Researcher: The target is an NTP transferase domain-containing protein from an Acidimicrobiia bacterium: MSTVGLIVAGGDSTRMGRDKASVEIAGRTFVSWVADALSVVADRIVVAGRSATVDGFETIPDPDFSVRGPLAGLAALAGTAPTERVTLVVAIDQPFVRAETLALLQAHCDDLPVVPVDDGTRQVTCMAYPSGLLHAASEEAGAGGSLQTLLERVGCVEVTEQMWAEWGEDGRSWRSLDTPDDVAHAIEVYGV

The starting design is a 64-residue minibinder: NERRREALFAFIELLILYLRGEITREEFRERFEKLKEEYGPEGIYKYMEKMAARAIKYVYERRQ

Computed backbone of the complex, before any changes:
């Protein structure tokens, strides 16, 4: 078993008013918090959607497609022909991601993506994706498709709220921090 | 095989107890050794040992 951590950092940060990669909690960047949790499980970490290194992490740019986000990141990774069996996908703006949740996601990942469902929505910014399906992500991205359409086509294991609550997860692992108020609130609720 | 999967999830359960701070580093290591004896070499992947070492480092750094 081997795992690559893919931090999805592509896209515009206009709603935050600045680059999300520069936002800090307790003196540490978002990417540092996400990478820290991934480091328990992943053999290497790659930041998607950037050309230059981010805090010394390896980066890959999004491909020349119209798609963005996790699908673009998976397609970019596919182009590198990774040797790891599983990819853990985490958005850069989810700094409260739990190492425990990542360990469980990758442990459940055999031949299908493993995706939490919260309030009826697949949390594709915090999931395990099998390397055997990276080609399908690349094809979907190249066709201008979506990750949701891809998951419907190839299938996935949905982790229900009952299941991830039993894992001790409370939704923080996919909690996106889009504004300074989001950051302040999350620090108050989850601590540092 | 089925025994490898059992060993994997037993290890993950133990790992989670340690990450949550519910057991000490010494207890984590002791129970990991017992798990290796119970399931034998076929049930333990080299990456479990890597994950254990990474978890110990992760917990140590966050408690500082």
């Amino acid at each position: 078993m081997s795992t690559v951590g893919l931090i999805v950092a592509g896209g515009d940060s206009t709603r935050m008013g600045r680059d999300k990669a520069s936002v800090e909690i307790a003196g540490r960047t978002f990417v540092s918090w996400v990478a820290d949790a991934l480091s328990v499980v992943a053999d290497r970490i790659v930041v998607a959607g950037r050309s230059a290194t981010v805090d010394g992490f390896e980066t890959i740019p999004d491909p020349d497609f119209s798609v963005r986000g996790p699908l673009a990141g998976l397609a970019a990774l596919a182009g590198t022909a990774p040797t790891e069996r599983v990819t853990l996908v985490v958005a850069i703006d989810q700094p409260f991601v739990r190492a425990e949740t990542l360990a469980l996601l990758q442990a459940h990942c055999d031949d299908l993506p493993v995706v939490p469902v919260d309030d009826g929505t697949r949390q594709v910014t915090c999931m395990a994706y099998p390397s055997g399906l990276l080609h399908a992500a690349s094809e979907e991205a190249g066709a201008g498709g979506s990750l949701q359409t891809l998951l419907e086509r190839v299938g996935c294991v949905e982790v229900t709220e009952q299941m991830w609550a039993e894992w001790g997860e409370d939704g923080r692992s996919w909690r996106s921090l889009d504004t300074p108020d989001d950051v302040a609130h999350a620090i108050e609720v989850y601590g540092v | 095989n089925e025994r490898r999967r059992e060993a994997l999830f037993a290890f993950i359960e133990l790992l989670i107890l340690y990450l949550r701070g519910e057991i000490t580093r010494e207890e984590f290591r002791e129970r990991f050794e017992k798990l290796k004896e119970e399931y034998g070499p076929e049930g333990i992947y080299k990456y479990m040992e890597k994950m254990a070492a990474r978890a110990i480092k992760y917990v140590y750094e966050r408690r500082q």

How does it sit?

Modeller: All structures and outcomes here come from prediction, with no affinity measured. The binder's first helix lays L8, F9, I12, I16 and L19 along the target's helix from A99 to H108. Its third helix sets M51, R54 and Y58 against the target's stretch from D36 to D43. Each round edits the template, meaning the best design so far.

Researcher: True or false: the L19E+R62K variant would outperform the starting design.

Modeller: False, it is predicted to do far worse, with no reliable pose. The binder's L19 rests against target A99 and E100, so glutamate there may be repelled. R62K also alters a residue that touches target W33 and pairs with D36.

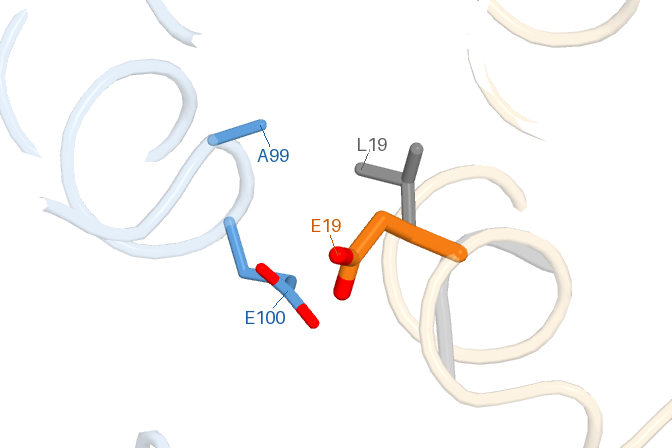
L19E overlaid on the template's pose by target A99 and E100, with the old side chain gray, the new one orange and target residues blue. In every panel, a dashed line is a polar contact in that particular model; the text goes by what most predictions agree on, which may be fewer bonds.

Researcher: Verdict on K50R+E61R?

Modeller: Beneficial, by prediction. The binder's K50 only grazes target D43, whereas R50 forms a salt bridge with it and hydrogen-bonds to the M1 backbone. E61 sits near the like charge of target D36, whereas R61 pairs with it and hydrogen-bonds to S39. Either arginine could help on this acidic surface, and both enter the template.

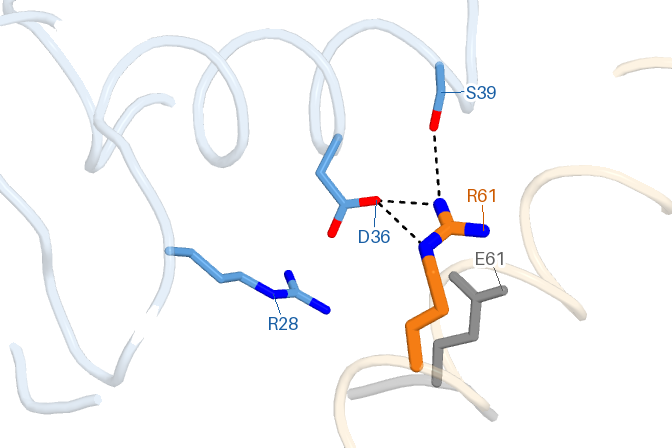
E61R with target R28, D36 and S39.

Researcher: Is I16V+Y47D likely to strengthen binding?

Modeller: No, it is predicted to be about neutral. The smaller V16 keeps isoleucine's contacts with target E100 and L104. D47 still touches target M1 but loses tyrosine's contacts with S2 and Q106, while the binder's I12 gains A107. Those tyrosine contacts may be dispensable, or their loss offset. The template stays.

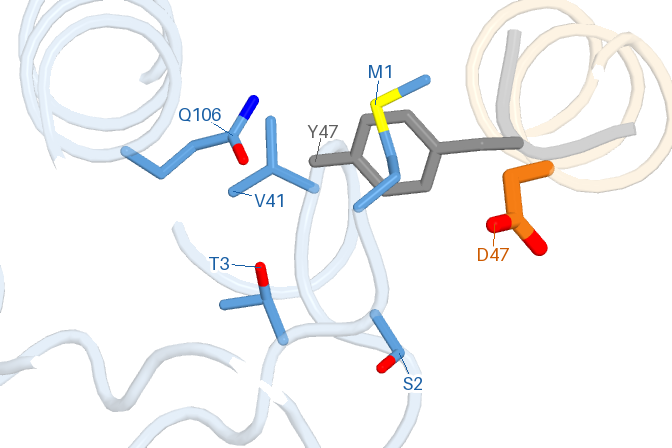
Y47D with target M1, S2, T3, V41 and Q106.

Researcher: True or false: F9Y+I12L+L19F+R62H would beat the template.

Modeller: False, it is expected to fall far short. Y9 gains a hydrogen bond to target H108 but loses A107, L12 loses A103, and F19 adds V40. H62 trades the salt bridge with target D36 for a hydrogen bond. The binder's M51 and R20 also lose contacts, so the fit may be disturbed more widely.

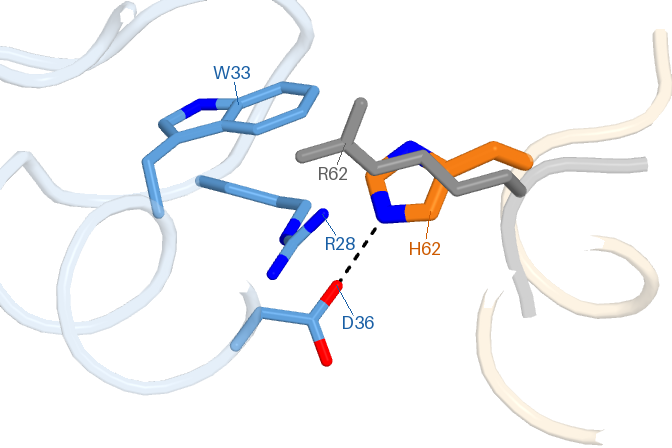
R62H with target R28, W33 and D36.

Researcher: Verdict on F9I+L19A+R54M+R61I?

Modeller: Strongly detrimental in the prediction, with no dependable placement. The binder's F9 and L19 shrink, probably covering less of the target helix. Replacing both arginines also removes the charges that pair with target D43 and D36.

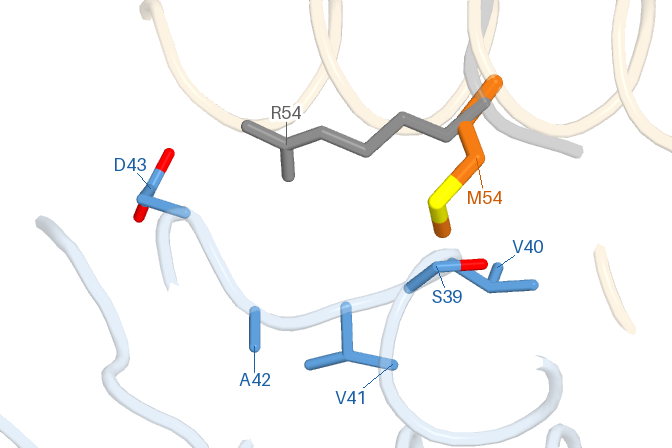
R54M overlaid on the template's pose, with target S39 through D43.

Researcher: Is R20Q+Y58E likely to improve binding?

Modeller: No, it probably weakens it greatly, and the pose is uncertain. Q20 removes a positive charge near target R98, though arginine also supplies a hydrogen bond to the W167 backbone. Y58E replaces a ring lying against target D36, V40 and A99 with an acid, plausibly a poor neighbour for all three.

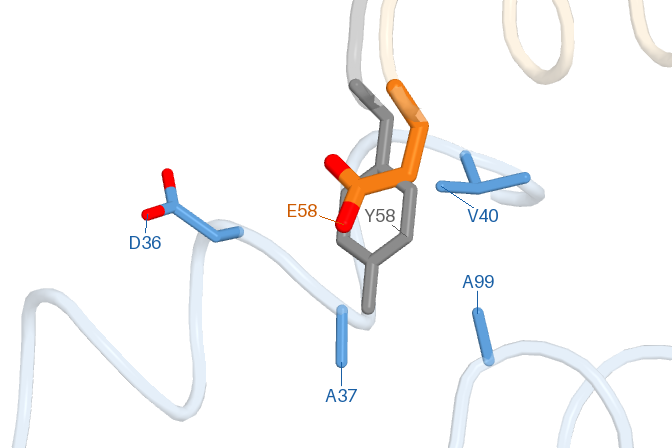
Y58E with target D36, A37, V40 and A99.

Researcher: True or false: L15I+L19W+R50Q would come out ahead.

Modeller: False, it is predicted to trail badly, without a trustworthy pose. The binder's L15 only brushes target V40 and A103, so isoleucine's effect is unclear. W19 may crowd target A99 and E100, and neutral Q50 cannot form the salt bridge to D43.

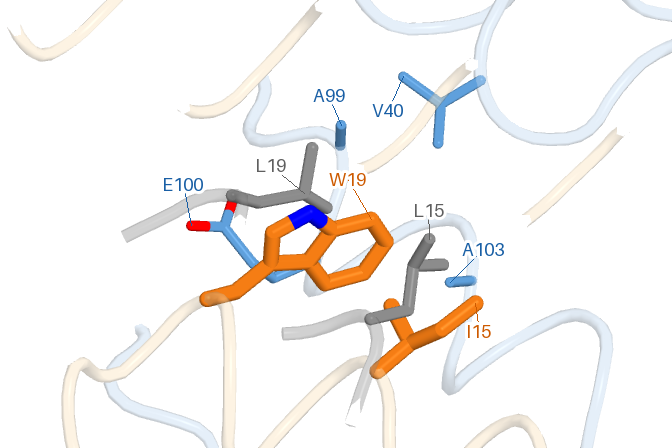
L19W and L15I with target V40, A99, E100 and A103.

Researcher: Verdict on F9L+R54K+R62H?

Modeller: Very detrimental, as modelled. L9 scarcely reaches target A107 and H108, where phenylalanine packs. K54 keeps the salt bridge to target D43 and shifts a backbone hydrogen bond from V41 to A42. H62 loses target W33 and keeps only a hydrogen bond to D36. The binder's L19 and Y58 both leave A99, suggesting looser packing.

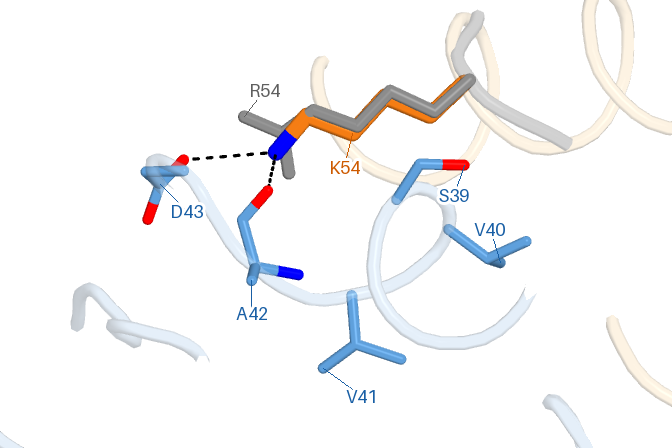
R54K with target S39 through D43.

Researcher: Is L15N+Y47F+Y58W+R61K likely to strengthen binding?

Modeller: No, it is expected to be far weaker, with no clear pose. N15 brings a polar group near target V40 and A103, and F47 lacks the hydroxyl that bonds to Q106. W58 is bulkier, and K61 keeps the charge but offers fewer hydrogen-bonding options. The contacts don't single out a cause.

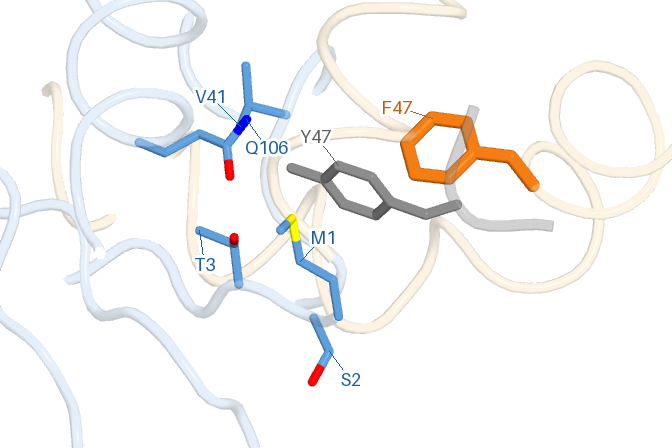
Y47F overlaid on the template's pose, with target M1, S2, T3, V41 and Q106.

Researcher: True or false: R50Y+R54Y+Y58N would outperform the template.

Modeller: False, it is predicted to do much worse, and its placement is unreliable. The binder gives up both salt bridges to target D43, and the small, polar N58 probably cannot cover V40 and A99 as the ring does.

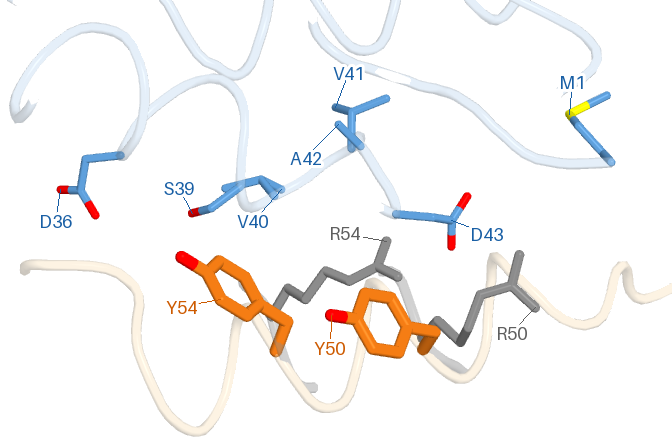
R54Y and R50Y overlaid on the template's pose, with target M1, D36 and S39 through D43.

Researcher: Verdict on R50I+R54Y+Y58L+R61I?

Modeller: Sharply detrimental by prediction, again without a credible pose. L58 stays hydrophobic but has no ring. Three binder arginines give way to uncharged residues, which likely suit target D36 and D43 poorly.

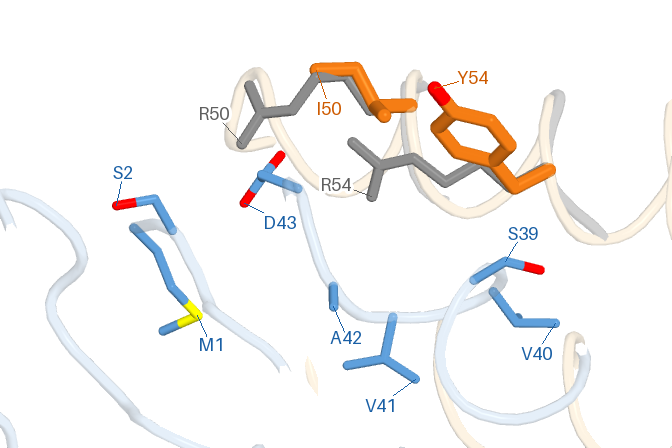
R54Y and R50I overlaid on the template's pose, with target M1, S2 and S39 through D43.

Researcher: Is I12D+L15A+R50E likely to help?

Modeller: No, it probably weakens binding severely, and no firm pose emerges. D12 puts a charge where isoleucine meets the target's nonpolar A103 and L104, and A15 may leave a gap nearby. E50 would face the like charge of target D43.

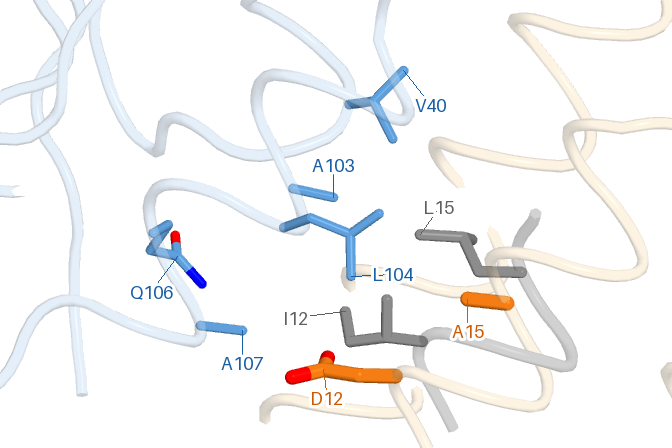
I12D and L15A with target V40, A103, L104, Q106 and A107.

Researcher: True or false: R54D+R61L would bind better.

Modeller: False, predicted binding is far poorer and the pose doubtful. D54 turns a salt bridge with target D43 into likely repulsion. L61 can neither pair with target D36 nor hydrogen-bond to S39.

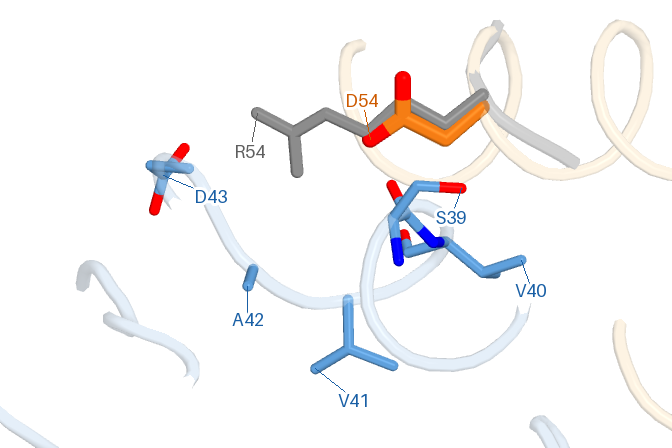
R54D overlaid on the template's pose, with target S39 through D43.

Researcher: Verdict on L8Y+Y58H?

Modeller: Heavily detrimental, as computed, with no settled pose. Y8 adds bulk where leucine meets target A107. H58 is a smaller, more polar ring that may cover target V40 and A99 less well. Either could be responsible.

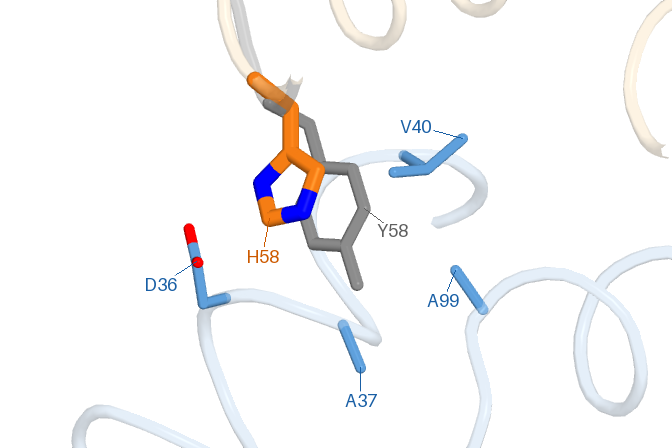
Y58H overlaid on the template's pose, with target D36, A37, V40 and A99.

Researcher: Is L8K+I16V+E22K likely to strengthen binding?

Modeller: Yes, likely, according to the prediction. K8 keeps leucine's contact with target A107, hydrogen-bonds to its backbone, touches M1 and forms a salt bridge with D110. V16 retains target E100 and L104, and position 22, in a binder loop, has no steady contact either way. The binder's I12 gains A107, while R20 gains E100 and loses W167. K8 is the plausible driver, though it is not isolated. All three edits join the template.

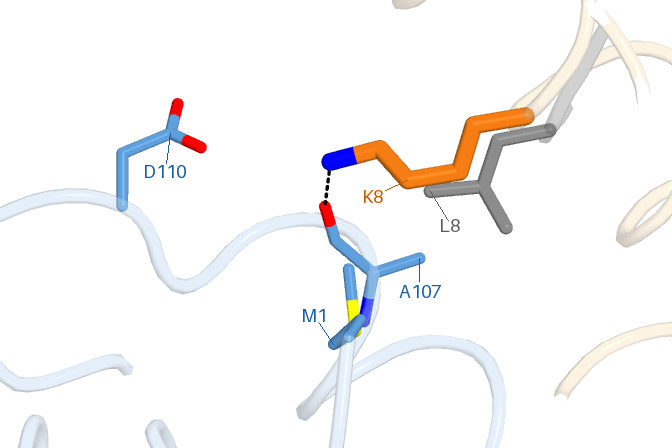
L8K with target M1, A107 and D110.

Researcher: True or false: E13D+R20E+Y45T+R54N would outperform the template.

Modeller: True, it is predicted to. E20 replaces a like-charge encounter with target R98 by a salt bridge, and still touches E100. N54 gives up the salt bridge to target D43 and some backbone bonds, but keeps V40 packing and a hydrogen bond to the S39 backbone. The binder's R50 still pairs with D43, which may make that loss affordable. Its Y47 gains hydrogen bonds to target T3 and the V41 backbone, while K8 leaves M1. Positions 13 and 45 make no steady contact. All four edits carry forward.

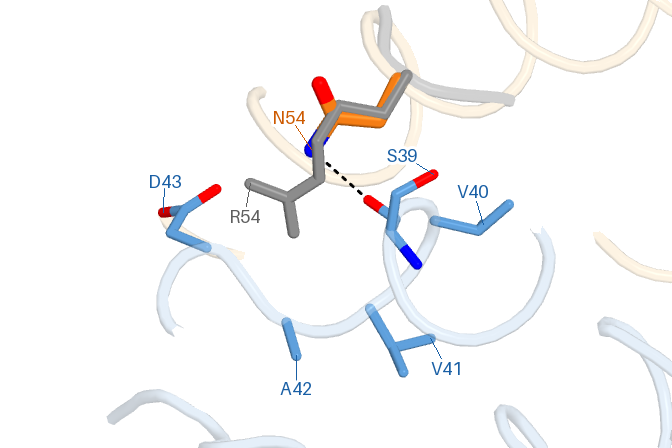
R54N with target S39 through D43.

Researcher: Which design is best overall?

Modeller: That last one, which has a confidently predicted interface and is expected to bind far better than the start: NERRREAKFAFIDLLVLYLEGKITREEFRERFEKLKEEYGPEGITKYMERMAANAIKYVYRRRQ

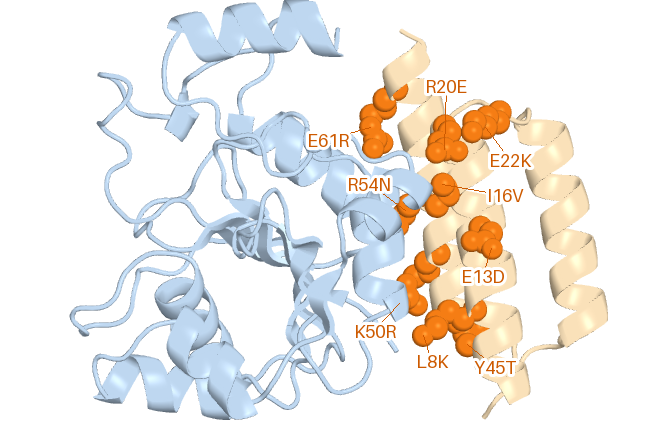
The final complex, with the target pale blue, the binder pale orange and side chains that differ from the start as orange spheres.

Researcher: What does this target want from a binder?

Modeller: The predictions favor a nonpolar core flanked by matched charges, although edits always come in groups, so individual roles are inferred. The binder's F9, I12, V16 and L19 cover the target helix from A99 to H108, with isoleucine also serving at 16. M51 and Y58 cover target V41 and V40, and Y47 meets the target's N-terminus.

Around that core, they favor positive binder residues at 5 and 8 for target D110, at 50 for D43, and at 61 and 62 for D36. An acid at 20 suits target R98, and neutral asparagine can serve at 54.

They argue against putting acids in the core or facing target D36 and D43, and against stripping those aspartates of their partners. Every variant replacing the binder's F9, I12, L15, L19, Y58 or R62 is predicted to be far worse, so those are best kept.